A Nanobody Against a Flagellar Basal-Body/Hook Protein

The surface this nanobody covers is mostly helical, with exposed leucine, isoleucine, valine and methionine side chains among polar and charged ones. It belongs to a flagellar basal-body/hook protein C-terminal domain-containing protein from Alphaproteobacteria.

Target sequence: MKIVTTALSGLMANQQRLETSAQNIVNANSTGNRDTVFQPQRTVLSPAPNGSGVVALTSPVSPASFPAFQPDSPNADEAGLVETPNVSLIGEIVEMKSAEASYKASLRLLETAQDLSEQLLDTGDRDERG

Starting nanobody: EVQLVESGGGVVQPGGSLRLSCAASGFTVNSYYMYWYRQAAGIERELIASILDSGIILYVDSVKGRFTISRDNSENTMYLQMNSLRAEDTGLYYCASLNPDLSDLENAREYWGQGTLVTVSS

Structure prediction before any mutation:
Amino acid sequence: MKIVTTALSGLMANQQRLETSAQNIVNANSTGNRDTVFQPQRTVLSPAPNGSGVVALTSPVSPASFPAFQPDSPNADEAGLVETPNVSLIGEIVEMKSAEASYKASLRLLETAQDLSEQLLDTGDRDERG
Amino acid sequence: EVQLVESGGGVVQPGGSLRLSCAASGFTVNSYYMYWYRQAAGIERELIASILDSGIILYVDSVKGRFTISRDNSENTMYLQMNSLRAEDTGLYYCASLNPDLSDLENAREYWGQGTLVTVSS
């Protein structure tokens, strides 16, 4: 039970990392002004307060955006500048690969815990877990 | 050459269903990260669903339980089954892909389709 709870927390937390990074990626090329530009987020994992597993903590990236010269843009200010989100595509790929690896590790932990539970209960139904 | 071509958009009444398709060429759909996103007028593009090369599937809260992402490797196509459609689901739906191969960083690029329009109105 504690192993299952820890594994589920890892799946959920790393899913949040993946979702955060995916949202950053799909908005990386958007533009706006200081009030409308996409606000990138960053998710980090922290130990759960009860000591069993992890939680995801998501916070805004700072700075949120950089100015770029695009005078023909409808978002351009009087100086011809727009705001572009502070997103590194390569950095997001690295983050997603890391989160995916951690997700898979949590999944293996869950599968191991379920196999052990099945052995103790002698259920015999383990072929579906691969 | 990587190409993504969406289809299946249309006009539907609230509560209705549509199935979007994203036909891919130049890569296999199970080797890249694949995404559906949408854009309504005046709003930034919103990620709604993704399927990673590993098969991990992610949905944003607003579509969970209503939308289902899938892929068919034999057709090299990703799908989005949209059920229980609402007026707020109206928008231009795009598929996108990302090469996640860190050993090939020169080609770690986003690719986008041209979009397919979904209109939910009575």
């Amino acid at each position: 039970m504690k192993i299952v709870t820890t594994a589920l927390s890892g799946l959920m937390a790393n899913q949040q990392r993946l979702e955060t990074s995916a949202q950053n990626i799909v908005n990386a090329n958007s533009t706006g002004n200081r009030d409308t530009v996409f606000q990138p987020q960053r998710t980090v994992l922290s130990p759960a307060p009860n000591g069993s597993g992890v939680v995801a903590l998501t916070s805004p990236v700072s700075p949120a955006s950089f100015p770029a010269f695009q005078p023909d843009s409808p978002n351009a200010d009087e100086a011809g500048l727009v705001e572009t989100p502070n997103v590194s595509l390569i950095g997001e790929i690295v983050e997603m690969k890391s989160a995916e690896a951690s997700y898979k590790a949590s999944l293996r932990l869950l599968e191991t815990a379920q196999d052990l539970s099945e052995q103790l209960l002698d259920t015999g139904d383990r072929d579906e877990r691969g | 050459e990587v190409q993504l071509v969406e289809s299946g958009g249309g006009v539907v009444q609230p509560g209705g269903s549509l199935r979007l398709s994203c036909a891919a060429s130049g890569f296999t759909v199970n080797s890249y990260y694949m995404y559906w996103y949408r854009q309504a007028a005046g709003i930034e593009r919103e990620l709604i669903a993704s399927i990673l090369d590993s098969g991990i599937i992610l949905y944003v809260d607003s579509v969970k339980g209503r939308f289902t992402i899938s892929r068919d490797n034999s057709e090299n196509t990703m799908y989005l089954q949209m059920n229980s459609l609402r007026a707020e689901d109206t928008g231009l739906y795009y598929c996108a892909s990302l090469n996640p191969d860190l050993s090939d960083l020169e080609n770690a690029r986003e690719y986008w389709g041209q979009g397919t329009l979904v209109t939910v109105s009575s």

All structures and binding outcomes here are computational estimates, and none has been measured. Numbering runs sequentially along each chain, without an antibody scheme. Each trial is made from and compared with the template, the best design so far.

Q: Is Y33R, in CDR1, expected to increase affinity for the target?

A: No, a large decrease is expected. The binder's Tyr33 rests against target Met96 and hydrogen-bonds to target Glu100. Arginine could in principle pair with that glutamate, but the variant has no reliable modelled pose.

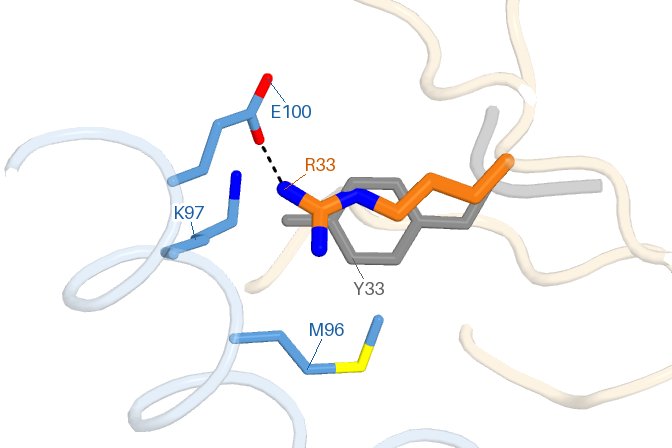
Y33R near target Met96, Lys97 and Glu100, with the old side chain gray, the new one orange and target residues blue. The close-ups each come from a single predicted structure, whose polar contacts are dashed; the text follows the consensus of the predictions, so the two can differ.

Q: Is the Y33H variant worth synthesizing for tighter binding?

A: No, it is predicted to bind far worse, and its placement is uncertain. Histidine keeps a polar ring, but may be too short to serve both Met96 and Glu100 on the target.

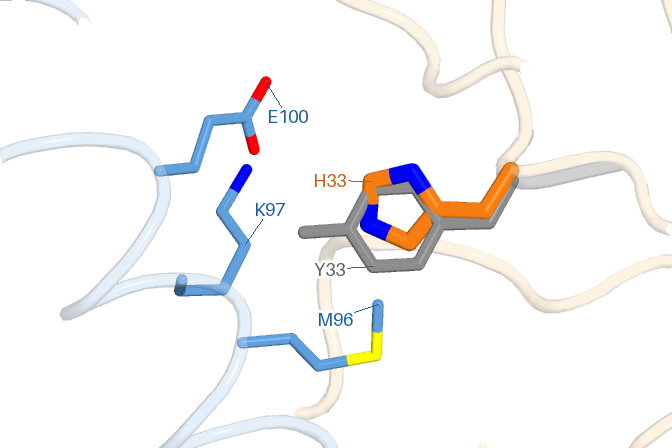
Y33H laid onto the template's pose, near target Met96, Lys97 and Glu100.

Q: If L58R went into CDR2, would the complex be more or less stable?

A: Much less stable, by prediction. The binder's Leu58 lies against target Gln15, Leu18 and Glu19. Arginine's contacts cannot be established, but its charge plausibly suits the spot beside Leu18 poorly.

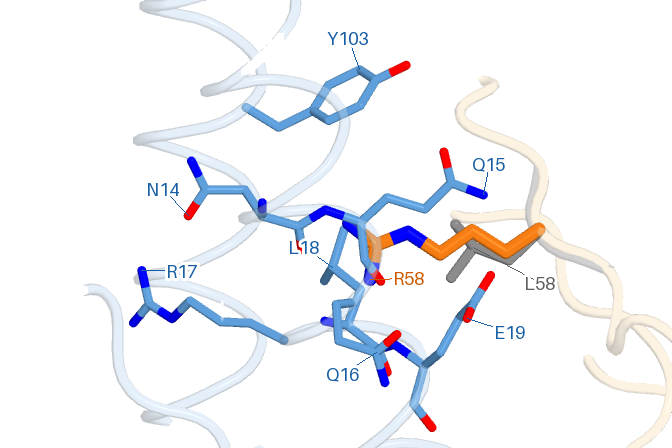
L58R laid onto the template's pose, near target Gln15, Leu18, Glu19 and Tyr103.

Q: Does Y33G leave binding unchanged?

A: No, predicted binding falls steeply, and no dependable complex emerges. Glycine has no side chain to offer target Met96 or Glu100, and it may also loosen CDR1.

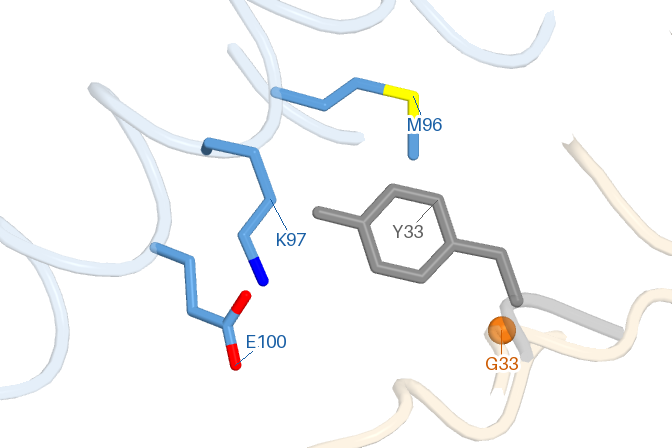
Y33G with target Met96, Lys97 and Glu100.

Q: If L98I were made in CDR3, would binding suffer?

A: No, it is predicted to improve. Isoleucine touches target Ile25 and Ile93, just as leucine does. Elsewhere, binder Leu47 gains contact with target Glu19, and binder Leu58 with target Tyr103, so the different branching may subtly reseat the nanobody. This variant becomes the template.

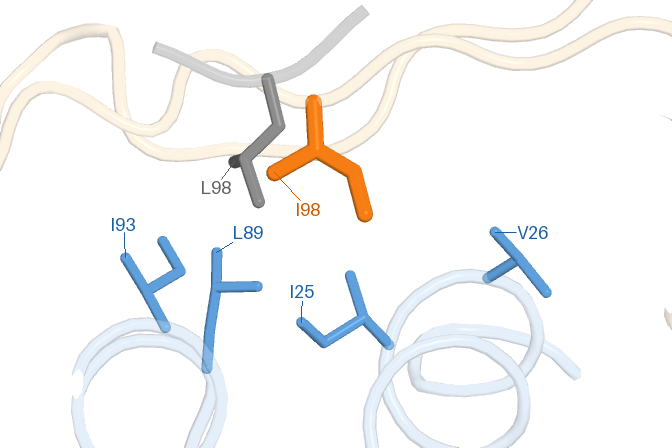
L98I with target Ile25, Val26, Leu89 and Ile93.

Q: Is it true that S54N, in CDR2, would leave binding unaffected?

A: No, computed binding drops sharply. The binder's Ser54 hydrogen-bonds to target Glu100. Asparagine can donate such bonds too, but its larger amide may not fit, though there is no trustworthy pose to check.

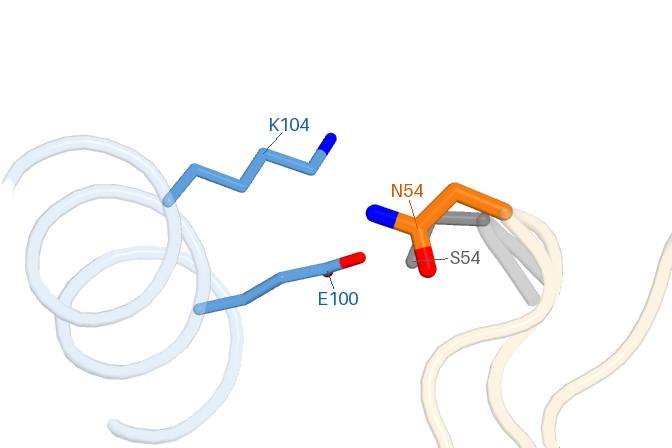
S54N laid onto the template's pose, near target Glu100 and Lys104.

Q: Are Y33E and L58N together expected to increase affinity?

A: No, a large decrease is expected, with no settled binding arrangement. Glutamate would bring a like charge toward target Glu100, while asparagine would replace leucine's nonpolar packing against target Gln15, Leu18 and Tyr103. Either mutation, or both, could be responsible.

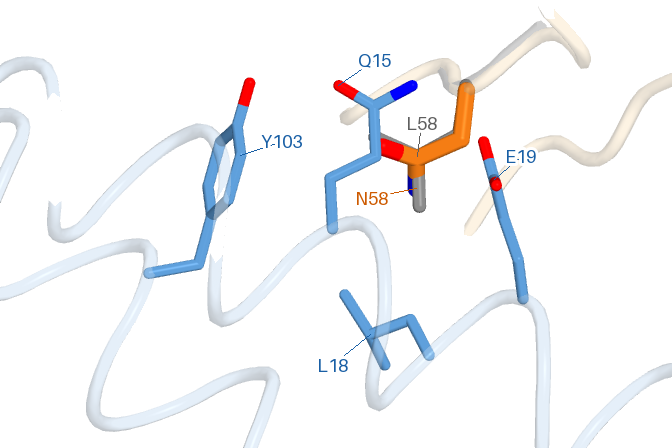
L58N laid onto the template's pose, near target Gln15, Leu18, Glu19 and Tyr103.

Q: Is a variant with I98L and R109K, both in CDR3, worth synthesizing?

A: Yes, likely so, as it is predicted to bind better. Position 98 still meets target Ile25 and Ile93, and lysine, like arginine, only grazes target Leu89. The binder's Tyr35 gains target Ile25, and its Arg45 and Leu47 engage target Val26, while contacts with target Met96, Tyr103 and Gln15 are lost elsewhere.

Restoring Leu98 leaves R109K as the only difference from the start, which points to lysine as helpful, although its contacts do not say why. The template now carries Leu98 and Lys109.

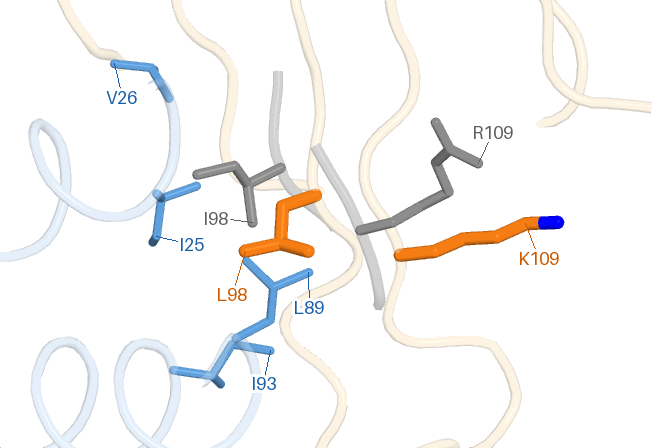
I98L and R109K with target Ile25, Val26, Leu89 and Ile93.

Q: If Y35R and S54K went in, would the complex be more or less stable?

A: Far less stable in the prediction, which cannot place the variant with confidence. Tyr35, in CDR1, covers target Ala22, Ile25 and Val26, a nonpolar patch likely to resist a charge. Lysine could attract target Glu100, but is much longer than the serine bonded there. The two effects cannot be separated.

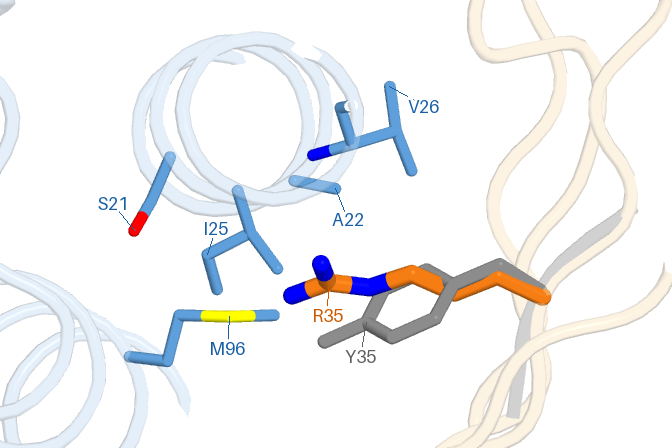
Y35R laid onto the template's pose, near target Ala22, Ile25, Val26 and Met96.

Q: Does Y35G leave binding unchanged?

A: No, modelled binding goes down. Glycine keeps none of the ring's hold on target Ala22, Ile25 and Val26, and binder Leu47 also slips off Ala22 and Val26. New contacts, including binder Trp112 against target Val26, apparently fail to compensate.

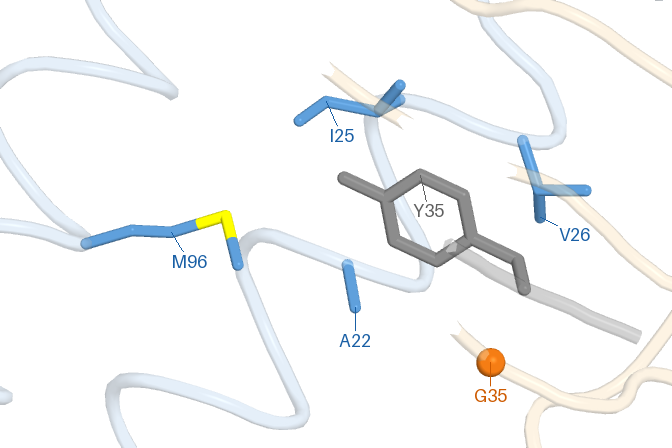
Y35G with target Ala22, Ile25, Val26 and Met96.

Q: If Y33I and L58W were made, would binding suffer?

A: Yes, it is expected to suffer badly, and no convincing pose is found. Both new residues are hydrophobic, but isoleucine cannot hydrogen-bond to target Glu100, and tryptophan may crowd target Gln15 and Leu18. Neither mutation is tested alone.

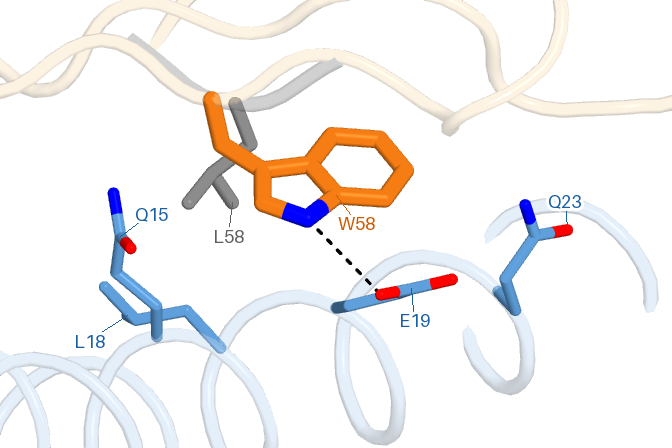
L58W with target Gln15, Leu18, Glu19 and Gln23.

Q: Is it true that L102P, in CDR3, would leave binding unaffected?

A: No, binding is predicted to drop. The binder's Leu102 reaches target Ile93, Val94 and Lys97, whereas proline makes no lasting contact. A salt bridge forms between binder Asp53 and target Lys97, but the lost packing seems to matter more.

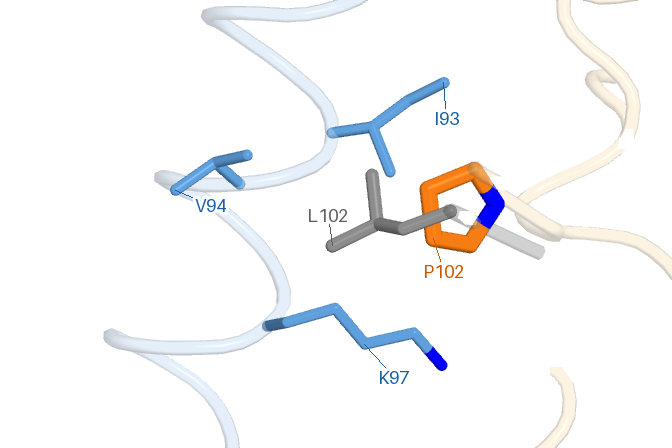
L102P with target Ile93, Val94 and Lys97.

Q: Is E110M, in CDR3, expected to increase affinity?

A: No, a decrease is expected. The binder's Glu110 leans on target Ile25 and hydrogen-bonds to target Asn29, and methionine keeps only the packing. Despite gains elsewhere, binder Tyr35 leaves target Ile25 and Val26, and binder Arg45 loses its bond to Val26's backbone, which may explain the decline.

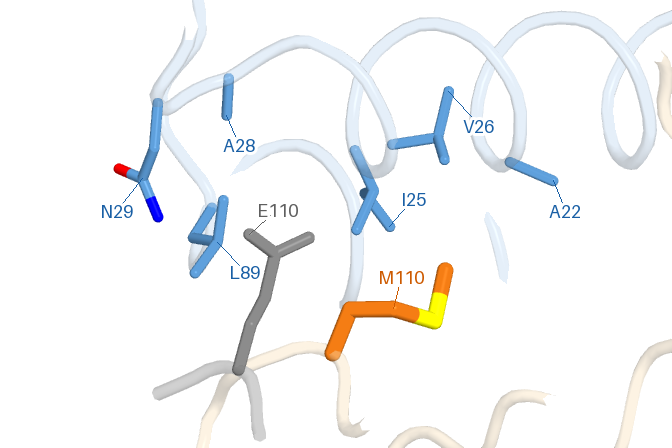
E110M with target Ile25, Val26, Asn29 and Leu89.

Q: Is the E110L variant worth synthesizing for tighter binding?

A: Yes, likely so, since predicted binding is far better. Leucine also keeps target Ile25 and gives up the bond to target Asn29, but now binder Arg45 bonds to Asn29 and binder Tyr35 holds its contacts. Binder Leu102 does lose target Val94. Given methionine's result, removing the charge seems insufficient, and leucine's compact, branched shape probably matters. E110L joins the template.

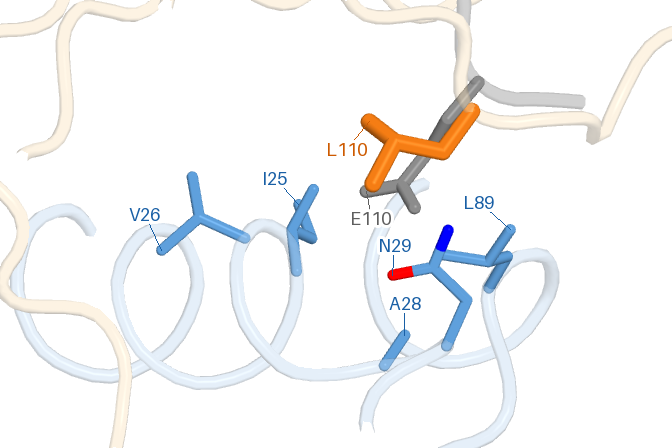
E110L with target Ile25, Val26, Asn29 and Leu89.

Q: If L110F went in, would the complex be more or less stable?

A: Less stable, as modelled. Phenylalanine reaches target Val26 as well as Ile25, but binder Tyr35 loses both. The larger ring may be competing with that tyrosine for one patch.

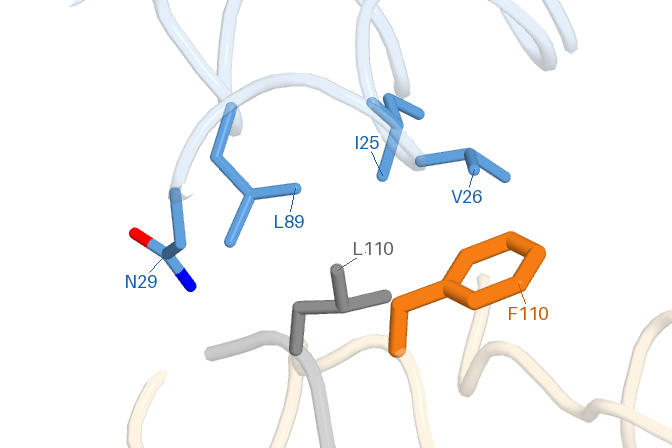
L110F with target Ile25, Val26, Asn29 and Leu89.

Q: Do I56R and L98M together leave binding unchanged?

A: No, computed binding falls a long way, leaving the pose unresolved. Ile56, in CDR2, sits against target Glu100, Tyr103 and Lys104, where the lysine might repel arginine. Flexible methionine might also fit target Ile25 and Ile93 less snugly than leucine. Either could contribute.

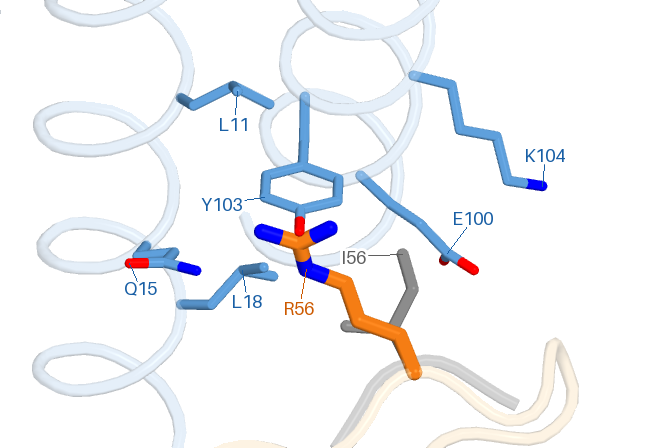
I56R laid onto the template's pose, near target Leu18, Glu100, Tyr103 and Lys104.

Q: If N99T were made in CDR3, would binding suffer?

A: Yes, a severe loss is predicted. Both side chains merely brush target Ile93, so direct contacts do not explain it. Binder Tyr35 loses target Ile25 and Val26, and binder Arg45 its bond to Val26, suggesting that threonine acts indirectly, perhaps by reshaping the loop.

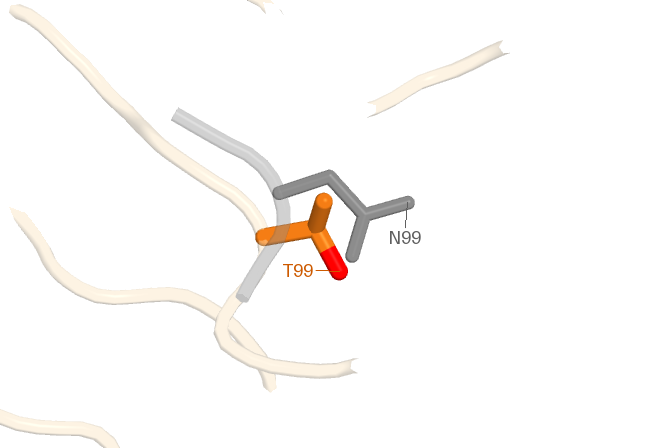
N99T, with no target residue close enough to be drawn.

The best design of the series carries R109K and E110L, and is predicted to bind far better than the start, with a confidently modelled interface.

Final sequence: EVQLVESGGGVVQPGGSLRLSCAASGFTVNSYYMYWYRQAAGIERELIASILDSGIILYVDSVKGRFTISRDNSENTMYLQMNSLRAEDTGLYYCASLNPDLSDLENAKLYWGQGTLVTVSS

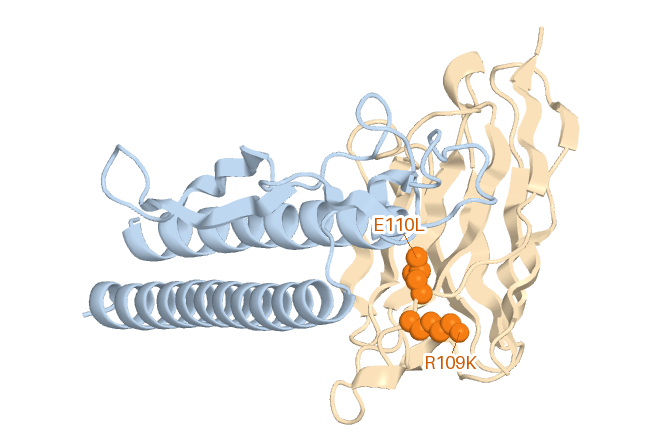
The whole final complex, target pale blue and binder pale orange, with side chains that differ from the start as orange spheres.

What, then, does this target want? The predictions favor well-fitted nonpolar cover for its Ala22, Ile25, Val26 and Ile93, supplied by the binder's Tyr35 and leucines at 47, 98, 102 and 110. Isoleucine also serves at 98, while at 110 leucine outranks glutamate, methionine and phenylalanine. Around target Met96 and Glu100 they favor binder Tyr33 and the small hydroxyl of Ser54, with Ile56 alongside and Leu58 against target Leu18. The framework's Arg45 adds hydrogen bonds, and binder Asn99 and Lys109 are preferred despite scant contact.

The predictions disfavor stripping either CDR1 ring at 33 or 35, putting proline at 102, or placing charges where nonpolar side chains pack. They also argue for watching a mutation's neighbors, since variants in which the binder's Tyr35 loses target Ile25 consistently fare worse.